Mutating a minibinder against a DUF1488 protein

How should a binder cover a surface where aromatic rings lie among charged side chains? Rings are readily buried, whereas a charge gives up its water at a cost. The strands and loops at this site on a DUF1488 domain-containing protein from Burkholderiales pose that problem to an 83-residue minibinder. All structures here are predicted, and every outcome is computed from them rather than measured.

Target sequence: MSTEAFFHDDSGTVRFWVQLDQGHIGAMVRKETLHYRFHPQGVNDDPLATYRDHAAEIDSAVRRRVAAGSAEPILLRDGDIAPRPGAGTGR

Starting binder: GPRRRIRIRLFLDAVQGNEFVPIEPEEKLTLEEAKKEGLRLARELAKSRIKEGVRPISVTVVLSDMKTNKPLYVKTFPLEALQ

In silico complex, binder last:
Amino acid sequence: MSTEAFFHDDSGTVRFWVQLDQGHIGAMVRKETLHYRFHPQGVNDDPLATYRDHAAEIDSAVRRRVAAGSAEPILLRDGDIAPRPGAGTGR
Amino acid sequence: GPRRRIRIRLFLDAVQGNEFVPIEPEEKLTLEEAKKEGLRLARELAKSRIKEGVRPISVTVVLSDMKTNKPLYVKTFPLEALQ
Repeated sequence: MSTEAFFHDDSGTVRFWVQLDQGHIGAMVRKETLHYRFHPQGVNDDPLATYRDHAAEIDSAVRRRVAAGSAEPILLRDGDIAPRPGAGTGR
Repeated sequence: GPRRRIRIRLFLDAVQGNEFVPIEPEEKLTLEEAKKEGLRLARELAKSRIKEGVRPISVTVVLSDMKTNKPLYVKTFPLEALQ
């Protein structure tokens, strides 16, 4: 659980560190990605607070990107934290 | 001010991409000493990457208390402040 996260105004990203088995890895996520996933109806939602409220899910997405071979820094994509596709997509 | 074990982390933002540089000094520092050290390391990082052909935009220094991992200081230094 990263308490060191910060919002980088110029890029519009939350930047944070995720603990791995050995050391940490740097990651970032756009405020729009957080907004559309967690607060799609929200107005003026705080991206840093949103990260903190959902850090377990977001940090897990970073760990999956690392396990899949992505290199630091991890920039999360919308698909990295999207809900699991439904069974009906096969039609 | 009081000495504490402070973790220094650097984030380099550049035209070519971004880089996290975790630096964890083992010595106790006052917050003011750690701020000075963080800036020194940020300048050194920028200088090193410029020699490698990177075009830095900024370095962010994050200081946290190693005991609690709570952030003590976050500052983004644009390239002009690092030269």

Each round makes one mutation in the parent sequence, the highest-ranking binder so far. A mutation is carried forward only if it ranks higher.

Q: Binder R9, on the first strand, forms a salt bridge with target E4, lies against W17 and H24, and hydrogen-bonds to H24. What does R9→I do?

A: It ranks lower, and the complex cannot be modelled with confidence. Isoleucine probably lacks the reach and charge to serve both an acid and a ring.

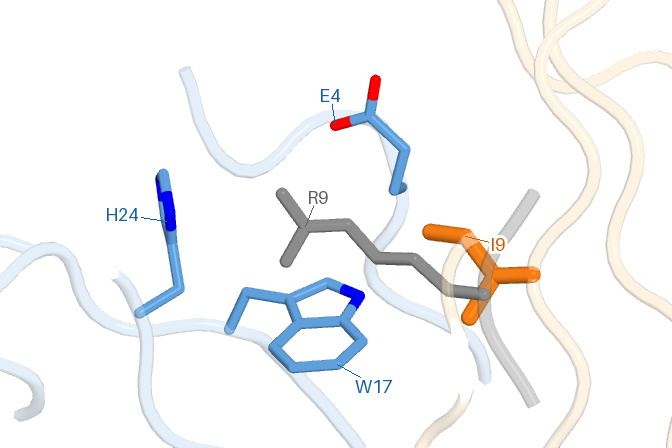
Binder R9→I near target E4, W17 and H24, with the old side chain gray, the new one orange and target residues blue. The close-ups each come from a single predicted structure, whose polar contacts are dashed; the description keeps to bonds found in a majority of the models.

Q: Binder N18, on the second strand, rests against target M28 and P73. How does N18→V fare?

A: It ranks higher and enters the parent sequence. V18 keeps only the contact with target M28, while binder F11 gains one with target W17. A nonpolar side chain may suit the methionine better than an amide does.

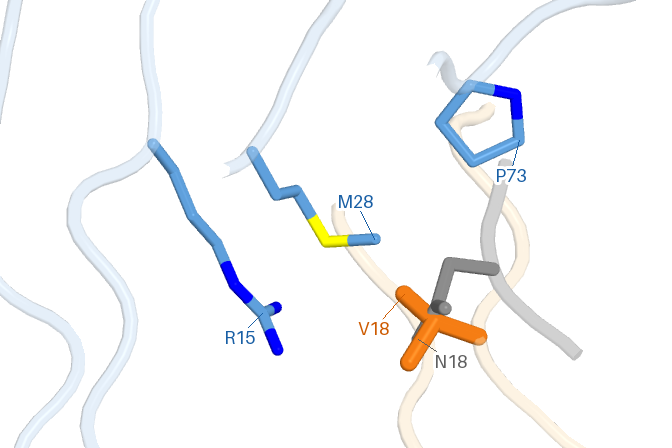
Binder N18→V with target R15, M28 and P73.

Q: Binder R9 now pairs with target E4 and leans on W17. What if R9→E reverses its charge?

A: The variant ranks lower. E9 touches target W17 and hydrogen-bonds to W17 and H24, and binder V18 picks up target P73. These gains apparently cannot offset replacing the salt bridge with neighbouring negative charges.

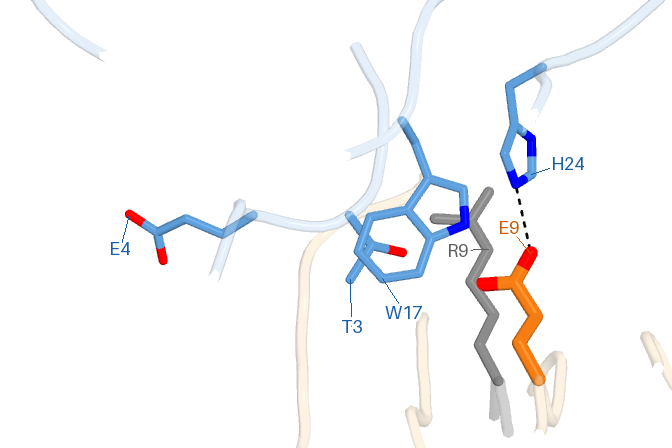
Binder R9→E with target T3, E4, W17 and H24.

Q: Binder S58, on the third strand, only grazes target H8. What follows from S58→A?

A: This ranks lower. A58 has no consistent contact with the target. The hydroxyl may be useful, but so faint a contact does not explain the result.

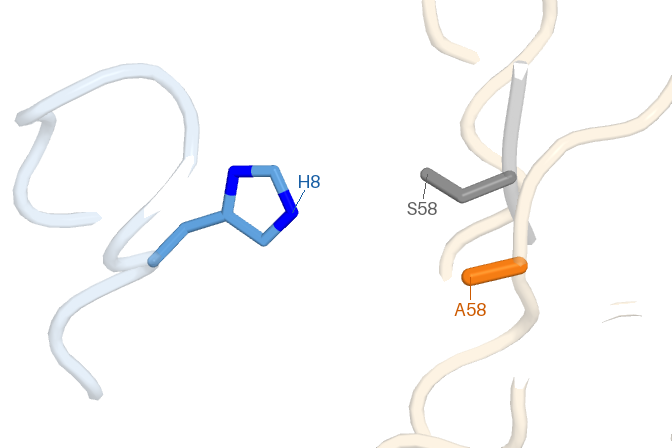
Binder S58→A beside target H8.

Q: Binder R7, on the first strand, also forms a salt bridge with target E4. How does R7→A compare?

A: Alanine ranks lower and makes no lasting target contact. Trimming the side chain to a methyl removes both bulk and polar groups, so the cost may not come from the salt bridge alone.

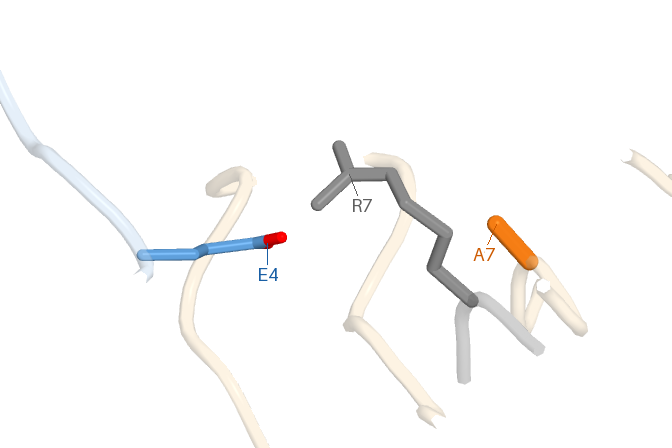
Binder R7→A beside target E4.

Q: R9→T puts a small polar residue where the binder's arginine meets target E4 and W17. What happens?

A: The design ranks lower, with no reliable placement on the target. Nonpolar, acidic and small polar replacements all fall short, which suggests that arginine's length and positive charge matter together.

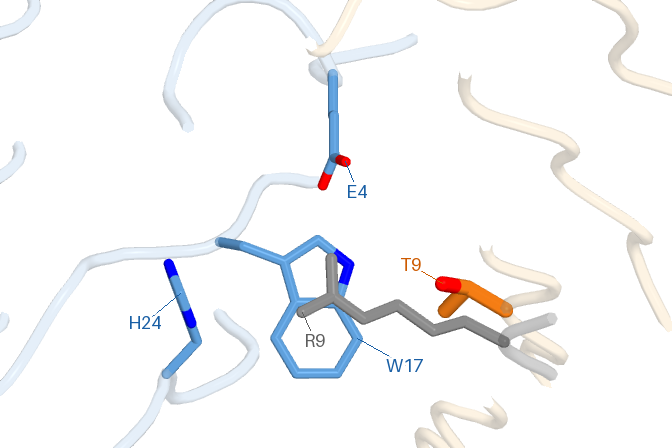
Binder R9→T with target E4, W17 and H24.

Q: Binder P71, in a loop, brushes target T3 and E4. What is the effect of P71→M?

A: It ranks far higher and is carried forward. M71 lies along target E4, A5 and F6. The benefit may owe less to methionine itself than to removing proline, whose ring restricts the backbone and leaves it without an amide hydrogen.

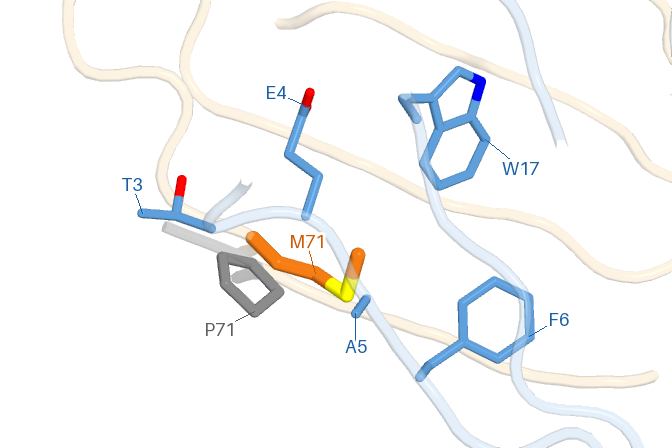
Binder P71→M with target T3, E4, A5, F6 and W17.

Q: Binder T76, on the fourth strand, makes glancing contact with target H8. Where does T76→Y rank?

A: It ranks lower than the parent sequence, although Y76 now rests against target H8. The contacts do not explain the drop, and a fuller contact need not improve a design.

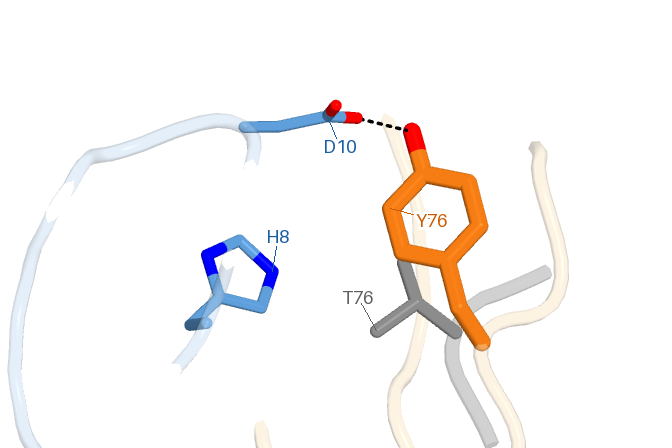
Binder T76→Y with target H8 and D10.

Q: Binder V74, on the same strand, sits against target F6. What comes of V74→Y?

A: Tyrosine ranks lower. It still meets target F6 but finds no new partner, so its bulk and hydroxyl may be awkward where valine already fits.

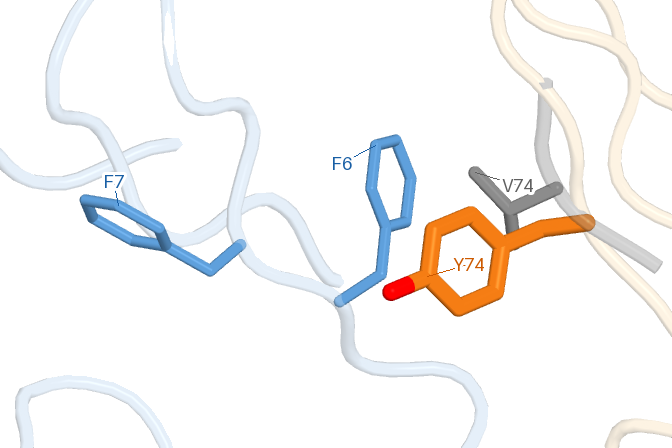
Binder V74→Y with target F6 and F7.

Q: Binder F11, on the first strand, contacts target F6, R15 and W17. How does F11→I fare?

A: The mutation ranks far higher and joins the parent sequence. I11 touches the same residues, and binder F20 gains contact with target M28. Isoleucine favors strands, and its smaller nonpolar side chain may let the surfaces settle together more closely.

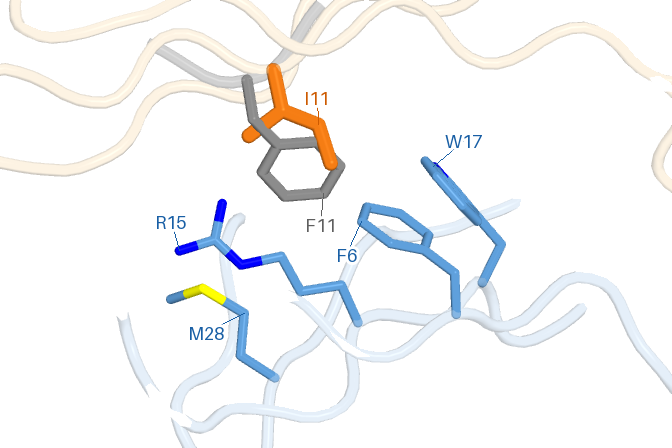
Binder F11→I with target F6, R15, W17 and M28.

Q: Binder R7 still pairs with target E4. What does R7→H do?

A: It ranks about level, so arginine stays. H7 holds no regular target contact, which suggests that this salt bridge is dispensable in the current parent sequence. Histidine may supply bulk or polarity that alanine lacks, though the two are tested in different backgrounds.

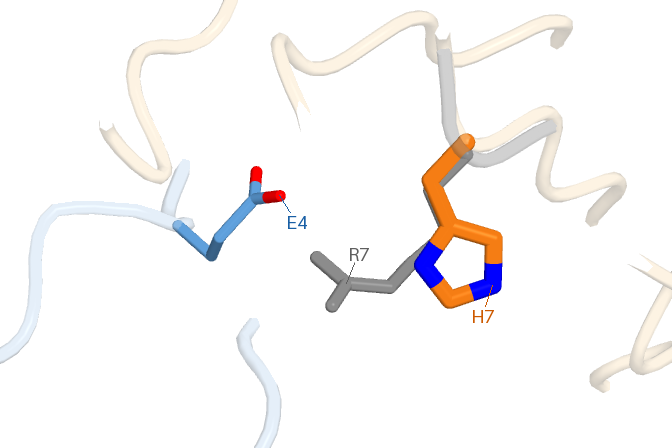
Binder R7→H beside target E4.

Q: Binder D13, on the first strand, forms a salt bridge with target R15. What happens with D13→L?

A: It ranks far lower, and the binder's position becomes uncertain. Leucine has a roughly similar shape but no charge, so it probably leaves the target arginine without a partner.

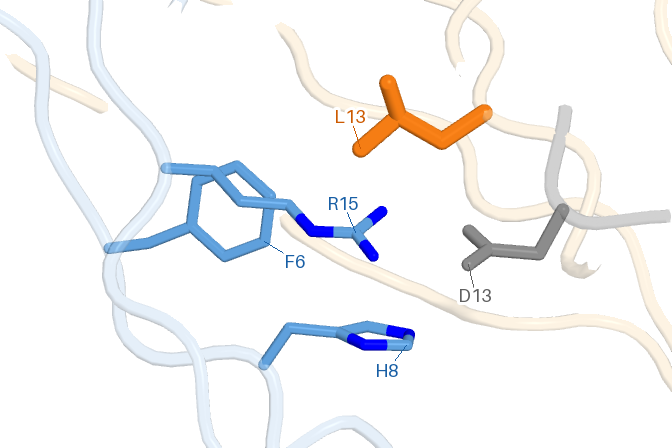
Binder D13→L, laid onto the parent sequence's pose, with target F6, H8 and R15.

Q: Binder M71 lies along target E4, A5 and F6. What if M71→G removes its side chain?

A: The ranking is about unchanged, and methionine is retained. G71 forms a backbone-to-backbone hydrogen bond with target T3, which may compensate for the lost packing. That such different residues do equally well points to proline's removal as the source of the earlier gain.

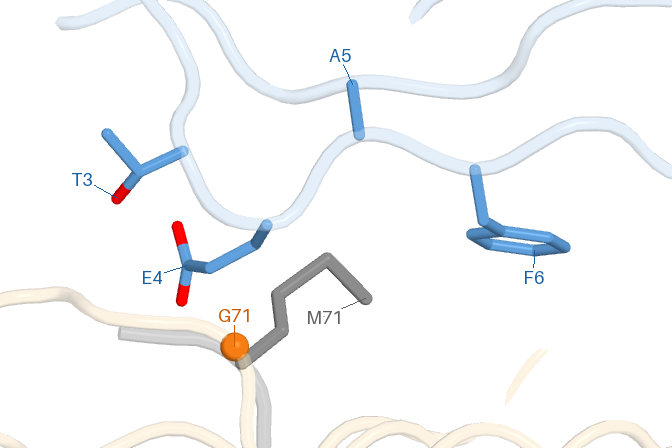
Binder M71→G with target T3, E4, A5 and F6.

Q: Binder E24 sits in a loop with no persistent target contact. How does E24→Y compare?

A: The two rank about the same, and the parent sequence stands. Y24 does not engage the target either, probably because the position lies outside the interface.

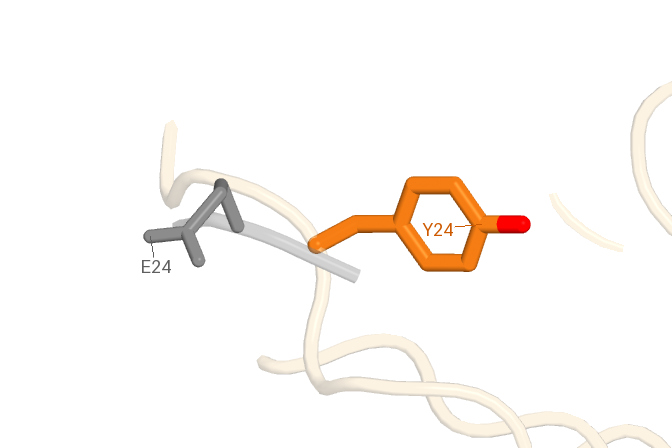
Binder E24→Y, with no target residue close enough to be drawn.

Q: D13→H places an imidazole where the binder's aspartate pairs with target R15. What is the result?

A: Histidine ranks lower. The salt bridge is gone, and H13 only skims target H8. Taken with leucine, this suggests that polarity alone cannot stand in for negative charge.

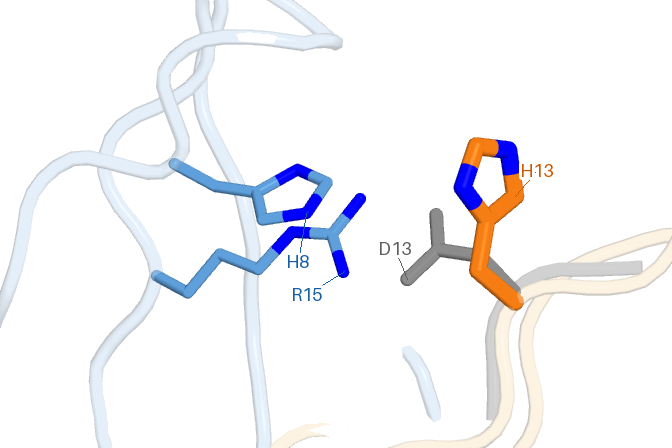
Binder D13→H with target H8 and R15.

Q: Binder V62, on the third strand, touches target F6 and W17. What follows from V62→A?

A: It ranks roughly even with the parent sequence, which keeps valine. A62 still meets target W17, but both it and binder M71 lose target F6. Other binder residues around that ring may cover it well enough.

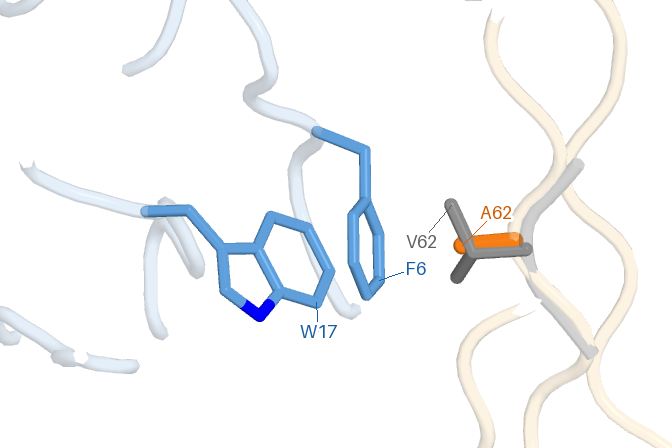
Binder V62→A with target F6 and W17.

Q: Binder I11 sits among target F6, R15 and W17. Where does I11→K rank?

A: It ranks far lower, and no dependable arrangement of the complex emerges. Lysine would probably bury a positive charge between aromatic rings and next to the target's arginine.

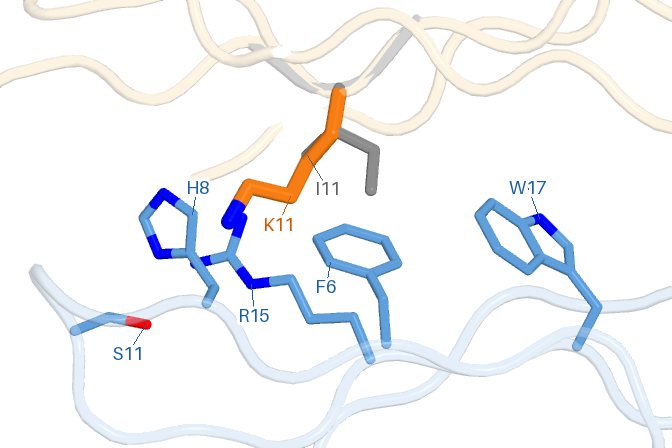
Binder I11→K, laid onto the parent sequence's pose, with target F6, H8, S11, R15 and W17.

The best design overall carries N18→V, P71→M and F11→I. It ranks far higher than the start, and its interface is predicted with confidence.

Final binder: GPRRRIRIRLILDAVQGVEFVPIEPEEKLTLEEAKKEGLRLARELAKSRIKEGVRPISVTVVLSDMKTNKMLYVKTFPLEALQ

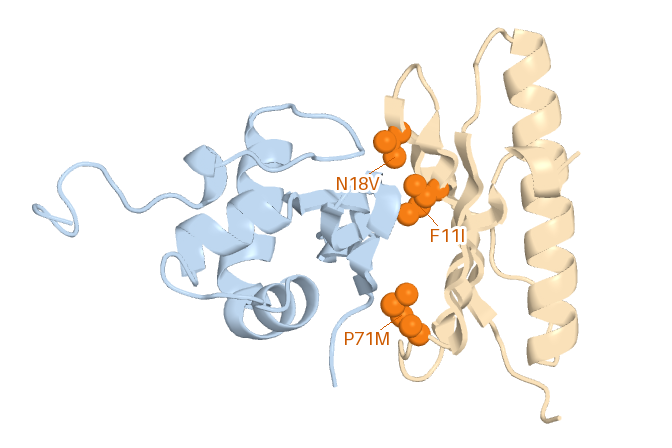
The final complex, with the target pale blue, the binder pale orange and the side chains that differ from the start as orange spheres.

Against this target, the predictions favor a nonpolar strand face flanked by complementary charges. At its centre, binder position 11 does best with isoleucine against target F6, R15 and W17, and valine at binder position 18 suits target M28. Binder V62 and V74 also meet the aromatic patch, with alanine tolerated at 62. In the model, binder F20 spreads over target W17 and its surroundings, binder T60 touches target F6, and binder S64 hydrogen-bonds to target E4, but no round tests those three positions.

The favored charges are binder R9 opposite target E4 and binder D13 opposite target R15. Binder position 7 accepts arginine or histidine, and loop position 71 accepts methionine or glycine. On the binder, the predictions argue against replacing R9 or D13, and against lysine or phenylalanine at 11, proline at 71, tyrosine at 74 or 76, and alanine at 7 or 58.